How does an antibody grip a surface where greasy side chains sit among charges of both signs? Our target, a TusA family sulfurtransferase from Neokomagataea, presents mostly helices and a stretch of loop, mixing methionines and aromatic rings with lysines, an arginine and acids. A binder has to cover the nonpolar parts while giving buried polar groups suitable partners.

Target sequence: MKENEIHTIDIRDKKCPMTTVYIRTKFDSIDAGDKLEIILKGHETRKNVQEMLRFIPCIVVKDFDVYMDDNSFSGLIEKE

Starting antibody Fv: VH: DVQLQESGPGLVKPSQSLSLTCSVTGYSDNSLYIWNWIRQFPGNKLEWMGYISYTGTTYYNPSLKNRVSITRDTSKNQFFLKLNSVTAEDTARYYCTRIADDDDYWGQGTLVTVSA VL: DIVMTQSQKFMSTSVGDRVSITCKASQNINDMLAWYQQKPGQSPKLLIYSASSRFTGVPDRFTGSGSGTDFTLTINNMKSEDLADYFCQQDFALPFTFGAGTKLELK

Computed backbone of the complex, before any changes:
């Protein structure tokens, strides 16, 4: 029996459109039931990622919250 | 230096398949890239056809109604476009492109004409 | 699909002028808007990403602005080498879509 995994993707140094592209690509590679922590930087990137998450089969486990003192945020989703 | 070059037949008959190859030189495989096919119609309109990601996952423009497939051969640094059931409306200049954070590379494009 | 509208098909301009090219999205795309330049016989080249960020090597006379649905590419101190077609492209949602282009011409 395979246990679900927690994955992490850090896009703090990535640029549009690759920010959402990297997340979508990582999300597609993980198994159903796995979780993905997303670390990102900037309010515009957060808004763009939040909108993208509405269109993929995921559950938001933890909404984006402050990660570090550099305008970065961390959120956690689960793949359905 | 990264260079992209499209190749394939310049003339395709209606109802047949269009097949193109993008050859990549100067490639480094430690980068997280996406590889697009974009076409430009007579009159200059641009259409994104789809991309294949660095993991091999594909995303296609729904306007192509499942006629499109994009594949890659990482051992040869090539990726491919196949477009089925072509009509004269598929006549265009076809570009392959590579995109990453600080990358924006386009091939020169290859003209494909669909005519009987 | 998100429709990108460049209402100006052609613009006549002179060397030294300030030129503004507009692009409108059919829905909010936040700042996920790119501008491309295409000269005759060449492939498109990226100028601006994220609405206002200049790509590497792009002269500072090219400025992008706007967010949401209304975007502008401004060329300050227009040069003859800036005569080209200009396209906006949204990368907010798949399928990625382009405007129809704006061609800059000399008066």
């Amino acid at each position: 029996m395979k246990e679900n995994e927690i994955h992490t993707i850090d896009i703090r140094d990535k640029k549009c459109p690759m920010t959402t592209v990297y997340i979508r690509t990582k999300f597609d590679s993980i198994d159903a039931g796995d979780k993905l922590e997303i670390i990102l930087k900037g309010h515009e990137t957060r808004k763009n990622v939040q909108e993208m998450l509405r269109f993929i089969p995921c559950i938001v486990v933890k909404d984006f919250d402050v990660y570090m003192d550099d305008n970065s945020f961390s959120g956690l989703i689960e793949k359905e | 230096d990264v260079q992209l070059q499209e190749s394939g037949p310049g003339l395709v008959k209606p109802s047949q398949s269009l097949s193109l190859t993008c050859s990549v030189t100067g490639y480094s495989d430690n980068s997280l890239y996406i590889w697009n096919w974009i076409r430009q119609f007579p009159g200059n309109k641009l259409e994104w056809m789809g991309y294949i990601s660095y993991t091999g996952t594909t995303y296609y423009n729904p306007s192509l109604k499942n006629r499109v497939s994009i594949t890659r051969d990482t051992s040869k640094n090539q990726f491919f476009l196949k477009l089925n059931s072509v009509t004269a409306e598929d006549t265009a200049r076809y570009y392959c492109t590579r995109i990453a954070d600080d990358d924006d590379y386009w091939g020169q494009g290859t003209l494909v004409t669909v005519s009987a | 699909d998100i429709v990108m509208t460049q209402s100006q098909k052609f613009m006549s301009t002179s060397v030294g002028d300030r030129v503004s090219i507009t692009c409108k999205a059919s829905q909010n795309i936040n700042d996920m808007l790119a501008w491309y330049q295409q000269k005759p016989g060449q492939s498109p080249k990226l100028l601006i990403y994220s609405a206002s960020s200049r790509f590497t090597g792009v002269p500072d006379r090219f400025t992008g602005s706007g967010s949401g649905t209304d975007f502008t590419l401004t060329i300050n101190n227009m040069k003859s080498e800036d005569l080209a077609d200009y396209f906006c492209q949204q990368d907010f949602a798949l399928p990625f879509t382009f405007g129809a282009g704006t061609k800059l011409e000399l008066k």

All structures and binding effects here are computed, not measured. Antibody residues are marked heavy or light and numbered sequentially along each chain; unmarked residues are the target's. Each mutant is built on and compared with the working design, the best so far.

Problem: What does heavy Tyr54Ile do in CDR-H2?

Solution: It is predicted to destabilize the complex greatly. The tyrosine lies against Tyr22 and Thr25, while the mutant has no reliable pose. A branched aliphatic group probably cannot stand in for the flat ring.

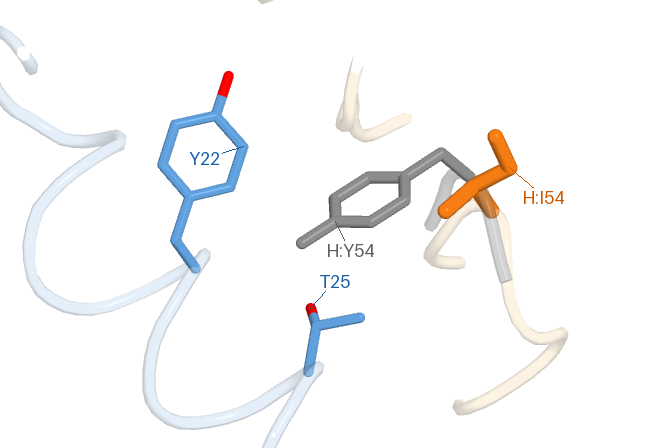
Heavy Tyr54Ile beside Tyr22 and Thr25, with the old side chain gray, the new one orange and target residues blue. Only one of the repeated predictions is pictured each time, with dashes for its possible hydrogen bonds; the text goes by what most predictions agree on, which may be fewer bonds.

Problem: How does heavy Thr57Tyr fare in the same loop?

Solution: It comes out behind in the prediction. Threonine only grazes Asp28, and with tyrosine the placement becomes uncertain, perhaps because the ring needs more room.

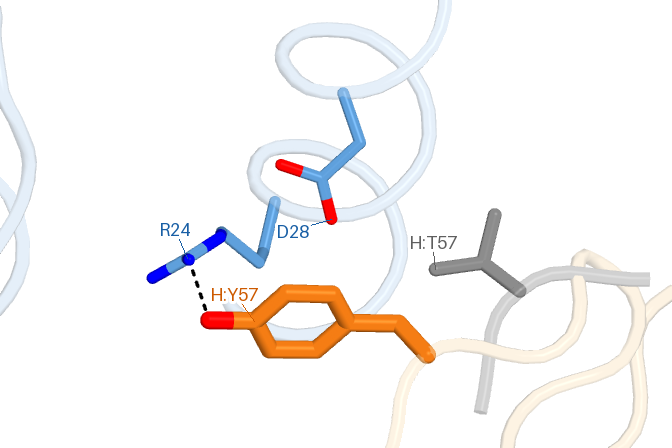
Heavy Thr57Tyr near Arg24 and Asp28.

Problem: What happens with light Tyr49Asn and Ser50Asn together?

Solution: The modelled interaction gets much weaker. The framework tyrosine rests on Lys15, and the CDR-L2 serine brushes Cys16. The mutant lacks a dependable pose, and neither replacement can be blamed alone.

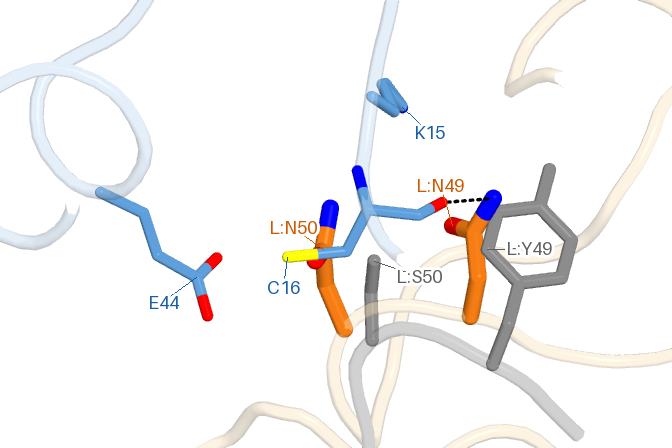
Light Tyr49Asn and Ser50Asn near Lys15, Cys16 and Glu44.

Problem: What about heavy Ala100Leu in CDR-H3?

Solution: This is predicted to impair binding severely. Alanine just reaches Met18, and leucine leaves no credible docking. The space may suit only a small side chain.

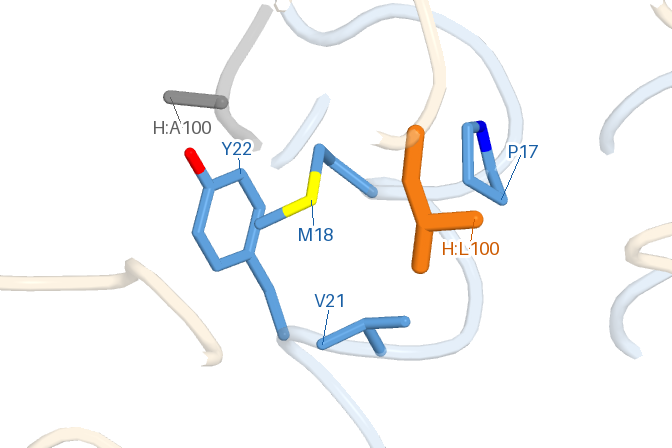
Heavy Ala100Leu, laid onto the earlier design's pose, near Pro17, Met18, Val21 and Tyr22.

Problem: How does heavy Tyr54Asn compare?

Solution: It falls far behind in the prediction, with no trustworthy pose. A small amide presumably cannot cover Tyr22 and Thr25 as the ring does.

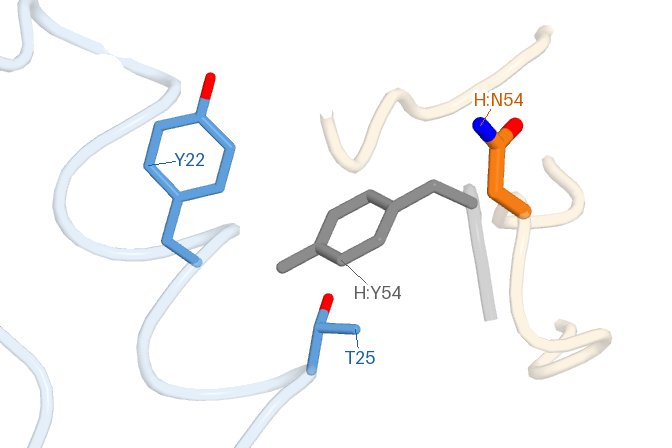
Heavy Tyr54Asn, laid onto the earlier design's pose, beside Tyr22 and Thr25.

Problem: What follows from heavy Tyr59Ser in CDR-H2?

Solution: The replacement is predicted to destabilize the complex sharply. Tyrosine leans on Arg24 and hydrogen-bonds to Asp28. The mutant's pose is uncertain, but serine's hydroxyl likely sits too close to the backbone to do the same job.

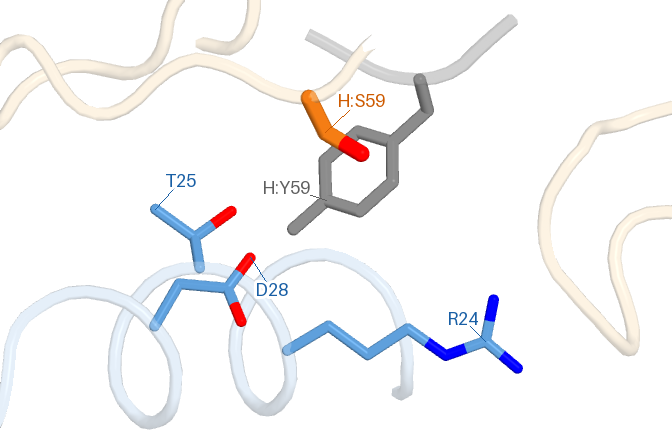
Heavy Tyr59Ser near Arg24, Thr25 and Asp28.

Problem: What does light Asp31Thr do in CDR-L1?

Solution: The modelled interaction gets much stronger. Aspartate hydrogen-bonds to Asn48 but holds a negative charge near Glu44. Threonine bonds to both, packs against Glu44 and adds a backbone hydrogen bond to Asn48, while light Ser50 also gains a bond to Glu44. Trading repulsion for hydrogen bonds plausibly explains the gain. This becomes the working design.

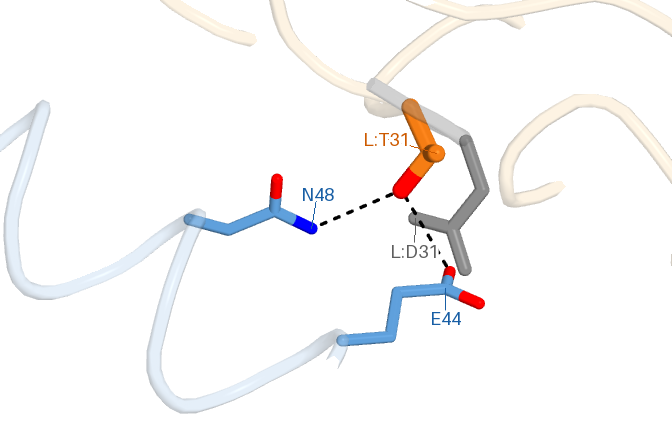
Light Asp31Thr beside Glu44 and Asn48.

Problem: How does light Asp91Gly fare in CDR-L3?

Solution: It is predicted to impair binding greatly. Aspartate sits against Pro17, and the mutant cannot be placed with confidence. Glycine removes that side chain and may also loosen the loop.

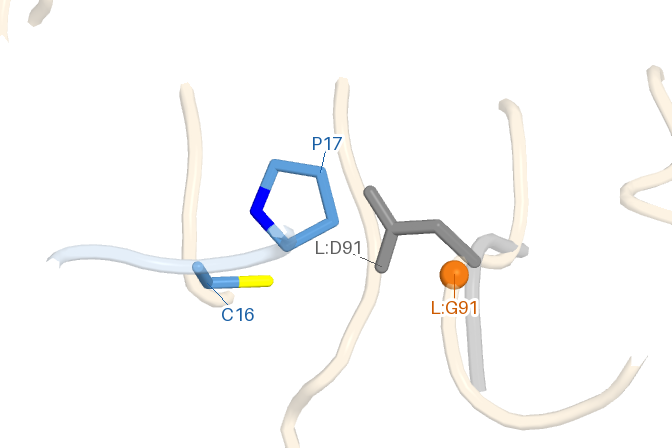
Light Asp91Gly near Cys16 and Pro17.

Problem: What if heavy Tyr54Phe is paired with light Thr31Asp?

Solution: The pair comes out far behind in the prediction, without a reliable pose. One replacement drops a hydroxyl near Tyr22 and Thr25; the other returns an acid to Glu44's side. The earlier result at light 31 makes the acid the likelier cause.

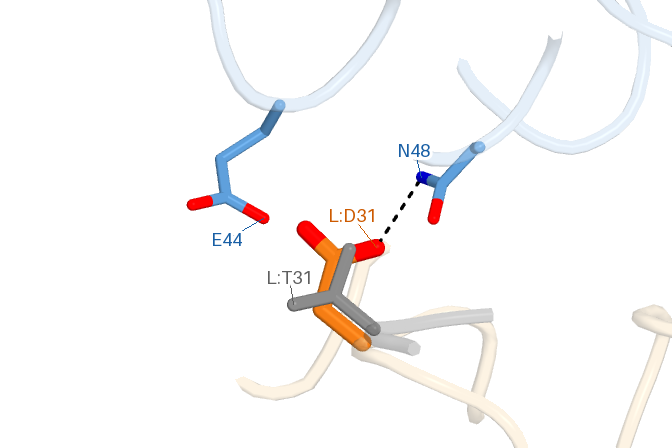
Light Thr31Asp beside Glu44 and Asn48.

Problem: What does heavy Tyr54Arg do?

Solution: The modelled interaction weakens greatly. Arginine makes no lasting target contact where tyrosine covers Tyr22 and Thr25, and neighboring heavy Thr55 loses Thr25 too. New contacts elsewhere with Pro17 and Thr20 evidently do not compensate.

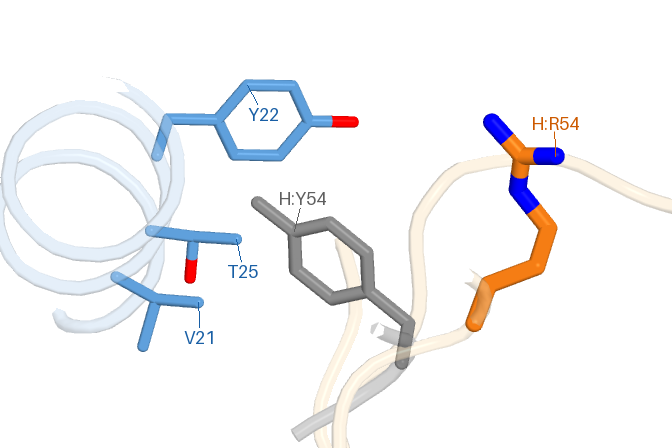
Heavy Tyr54Arg near Val21, Tyr22 and Thr25.

Problem: How do heavy Ala100Ser and light Asn30Val fare together?

Solution: They are predicted to improve binding. Serine, like alanine, only skims Met18. In CDR-L1, valine gives up hydrogen bonds to Asn48 and the Lys47 backbone, and nestles against Lys47, Asn48 and Glu51. Polar residues have carbon stretches that can suit such packing, though the credit cannot be divided. Both replacements join the working design.

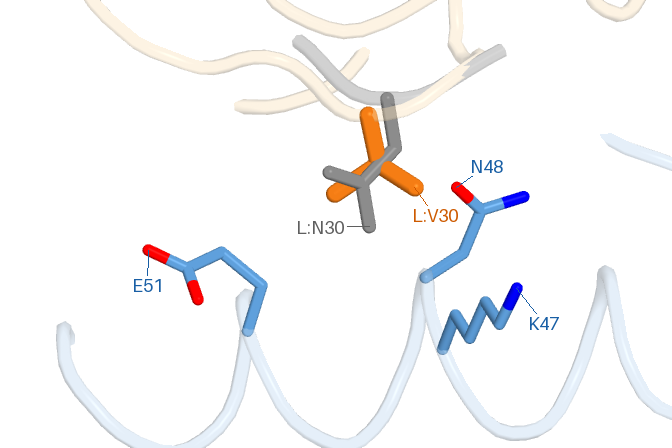
Light Asn30Val beside Lys47, Asn48 and Glu51.

Problem: What about light Asp91Leu?

Solution: It is predicted to destabilize the complex badly, leaving no dependable pose. Leucine might seem a natural partner for Pro17, and that lone contact does not explain why aspartate outperforms both leucine and glycine.

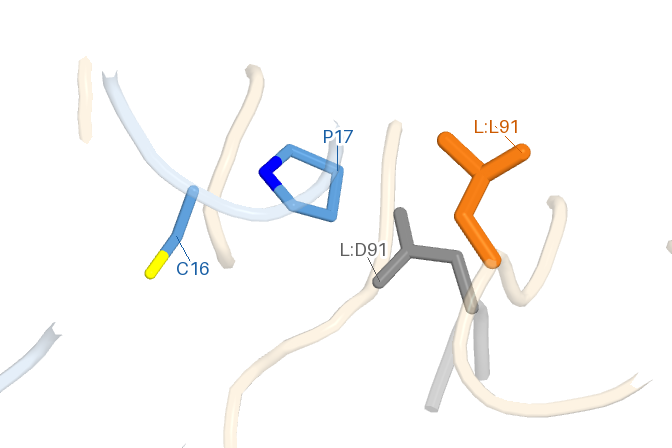
Light Asp91Leu near Cys16 and Pro17.

Problem: What is the effect of light Ser50Val?

Solution: The mutant lands far behind in the prediction. Valine still touches Cys16 but cannot make serine's hydrogen bond to Glu44, and light Val30, Thr31 and Met32 each lose packing. The small hydroxyl probably helps seat this whole patch.

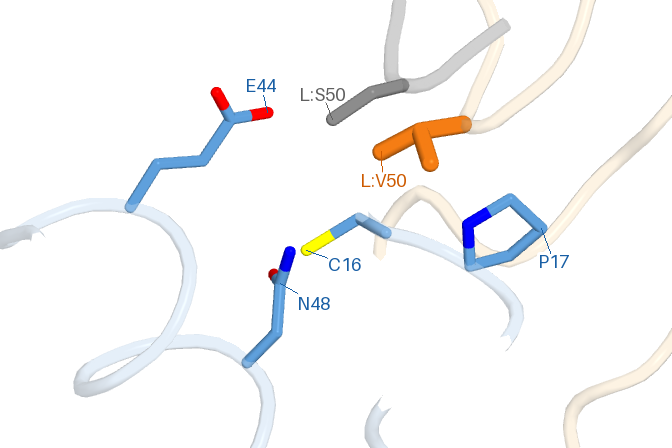
Light Ser50Val near Cys16, Pro17, Glu44 and Asn48.

Problem: How does light Thr31Lys compare?

Solution: It is predicted to impair binding. Lysine forms a salt bridge with Glu44 but gives up threonine's hydrogen bonds to Asn48. A short, neutral group serving both partners seems worth more than the charge pair.

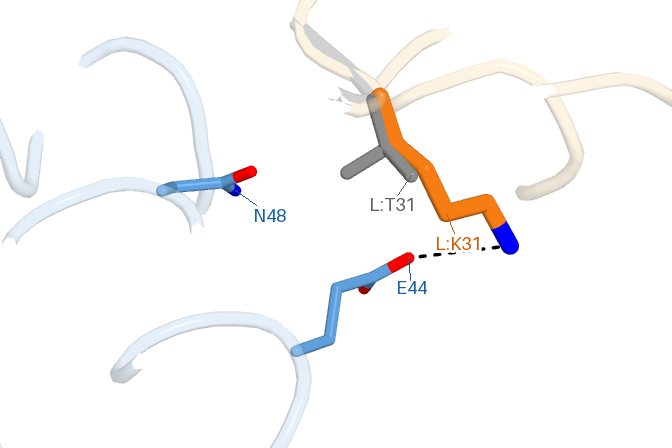
Light Thr31Lys beside Glu44 and Asn48.

Problem: What does light Phe92Leu do in CDR-L3?

Solution: It is predicted to stabilize the complex. Leucine keeps the packing against Glu51, Met52 and Phe55, and its backbone now hydrogen-bonds to Arg24. Light Ile2 reaches Phe55, while heavy Asp101 gains a hydrogen bond to Tyr22 and loses its salt bridge with Lys14. The smaller side chain may let the loop settle closer. The working design takes this replacement.

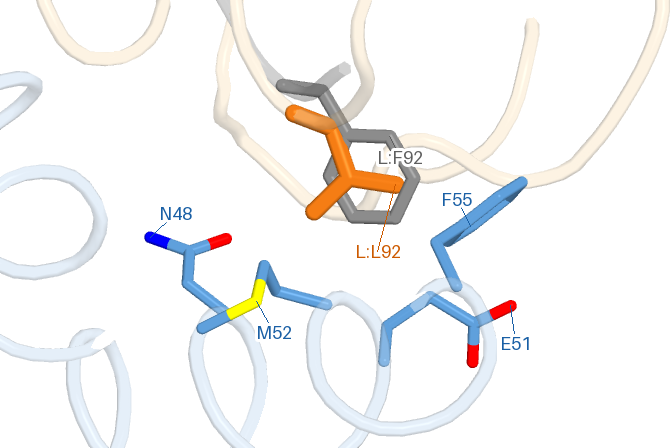
Light Phe92Leu near Asn48, Glu51, Met52 and Phe55.

Problem: What happens with heavy Tyr54Phe alone?

Solution: Predicted binding is essentially unchanged. Phenylalanine covers Tyr22 and Thr25 as tyrosine does, though heavy Asp101 loses its contacts with Tyr22. The ring appears to matter more than the hydroxyl, which further implicates the acid in the earlier pair. The working design keeps tyrosine.

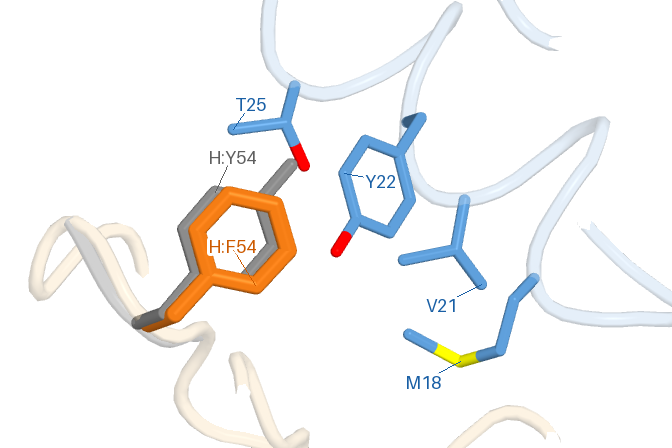
Heavy Tyr54Phe near Met18, Val21, Tyr22 and Thr25.

Problem: How do heavy Ser100Glu and light Leu94Gln fare together?

Solution: The modelled interaction gets far weaker. Glutamate, like serine, hardly meets Met18, while glutamine in CDR-L3 loses most of leucine's packing on Arg24. Heavy Asp101 also lets go of Tyr22. A larger, charged group near Met18, the lost packing, or both could be responsible.

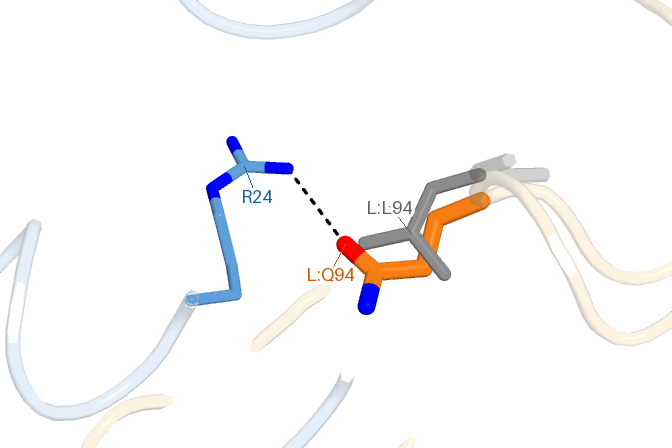
Light Leu94Gln beside Arg24.

Problem: What does light Leu94Ile do?

Solution: It comes out about level in the prediction. Isoleucine lies against Arg24 as leucine does, suggesting that either nonpolar shape serves. The working design keeps leucine.

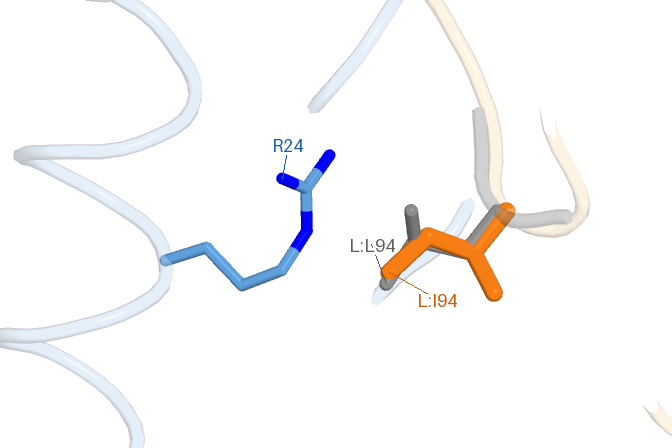
Light Leu94Ile beside Arg24.

The best design overall carries heavy Ala100Ser with light Asn30Val, Asp31Thr and Phe92Leu. It comes out far ahead of the start in the prediction, with a confidently modelled interface.

Final sequence: VH: DVQLQESGPGLVKPSQSLSLTCSVTGYSDNSLYIWNWIRQFPGNKLEWMGYISYTGTTYYNPSLKNRVSITRDTSKNQFFLKLNSVTAEDTARYYCTRISDDDDYWGQGTLVTVSA VL: DIVMTQSQKFMSTSVGDRVSITCKASQNIVTMLAWYQQKPGQSPKLLIYSASSRFTGVPDRFTGSGSGTDFTLTINNMKSEDLADYFCQQDLALPFTFGAGTKLELK

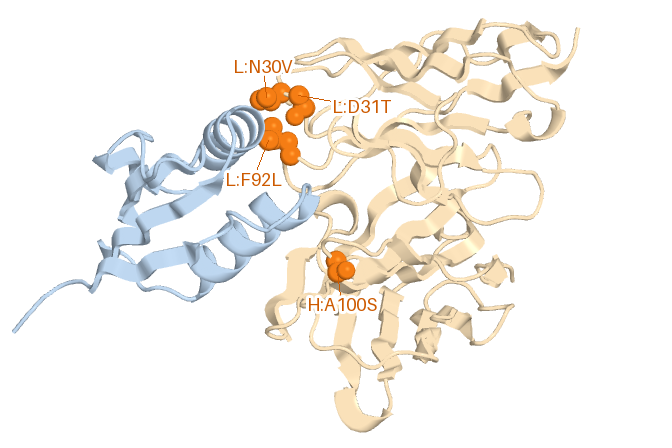
The final complex, with the target pale blue, the binder pale orange and side chains that differ from the start as orange spheres.

So what does this target want? On the heavy chain, the predictions favor an aromatic ring at 54 over Tyr22 and Thr25, tyrosine at 59 reaching Arg24 and Asp28, and a small residue at 100 beside Met18. Heavy Asp101 and Asp102 engage the loop around Lys15, though neither is varied here.

On the light chain, they favor small hydroxyl groups at 31 and 50 for Glu44, with Thr31 also bonding to Asn48, and they retain aspartate at 91 against Pro17. Leucine suits light 92 against Met52 and Phe55, and leucine or isoleucine suits light 94 along Arg24. Valine at light 30 has support only as part of a pair.

The predictions disfavor a charge at light 31, especially an acid, along with valine at light 50, nonaromatic residues at heavy 54 and added bulk at heavy 57 or 100.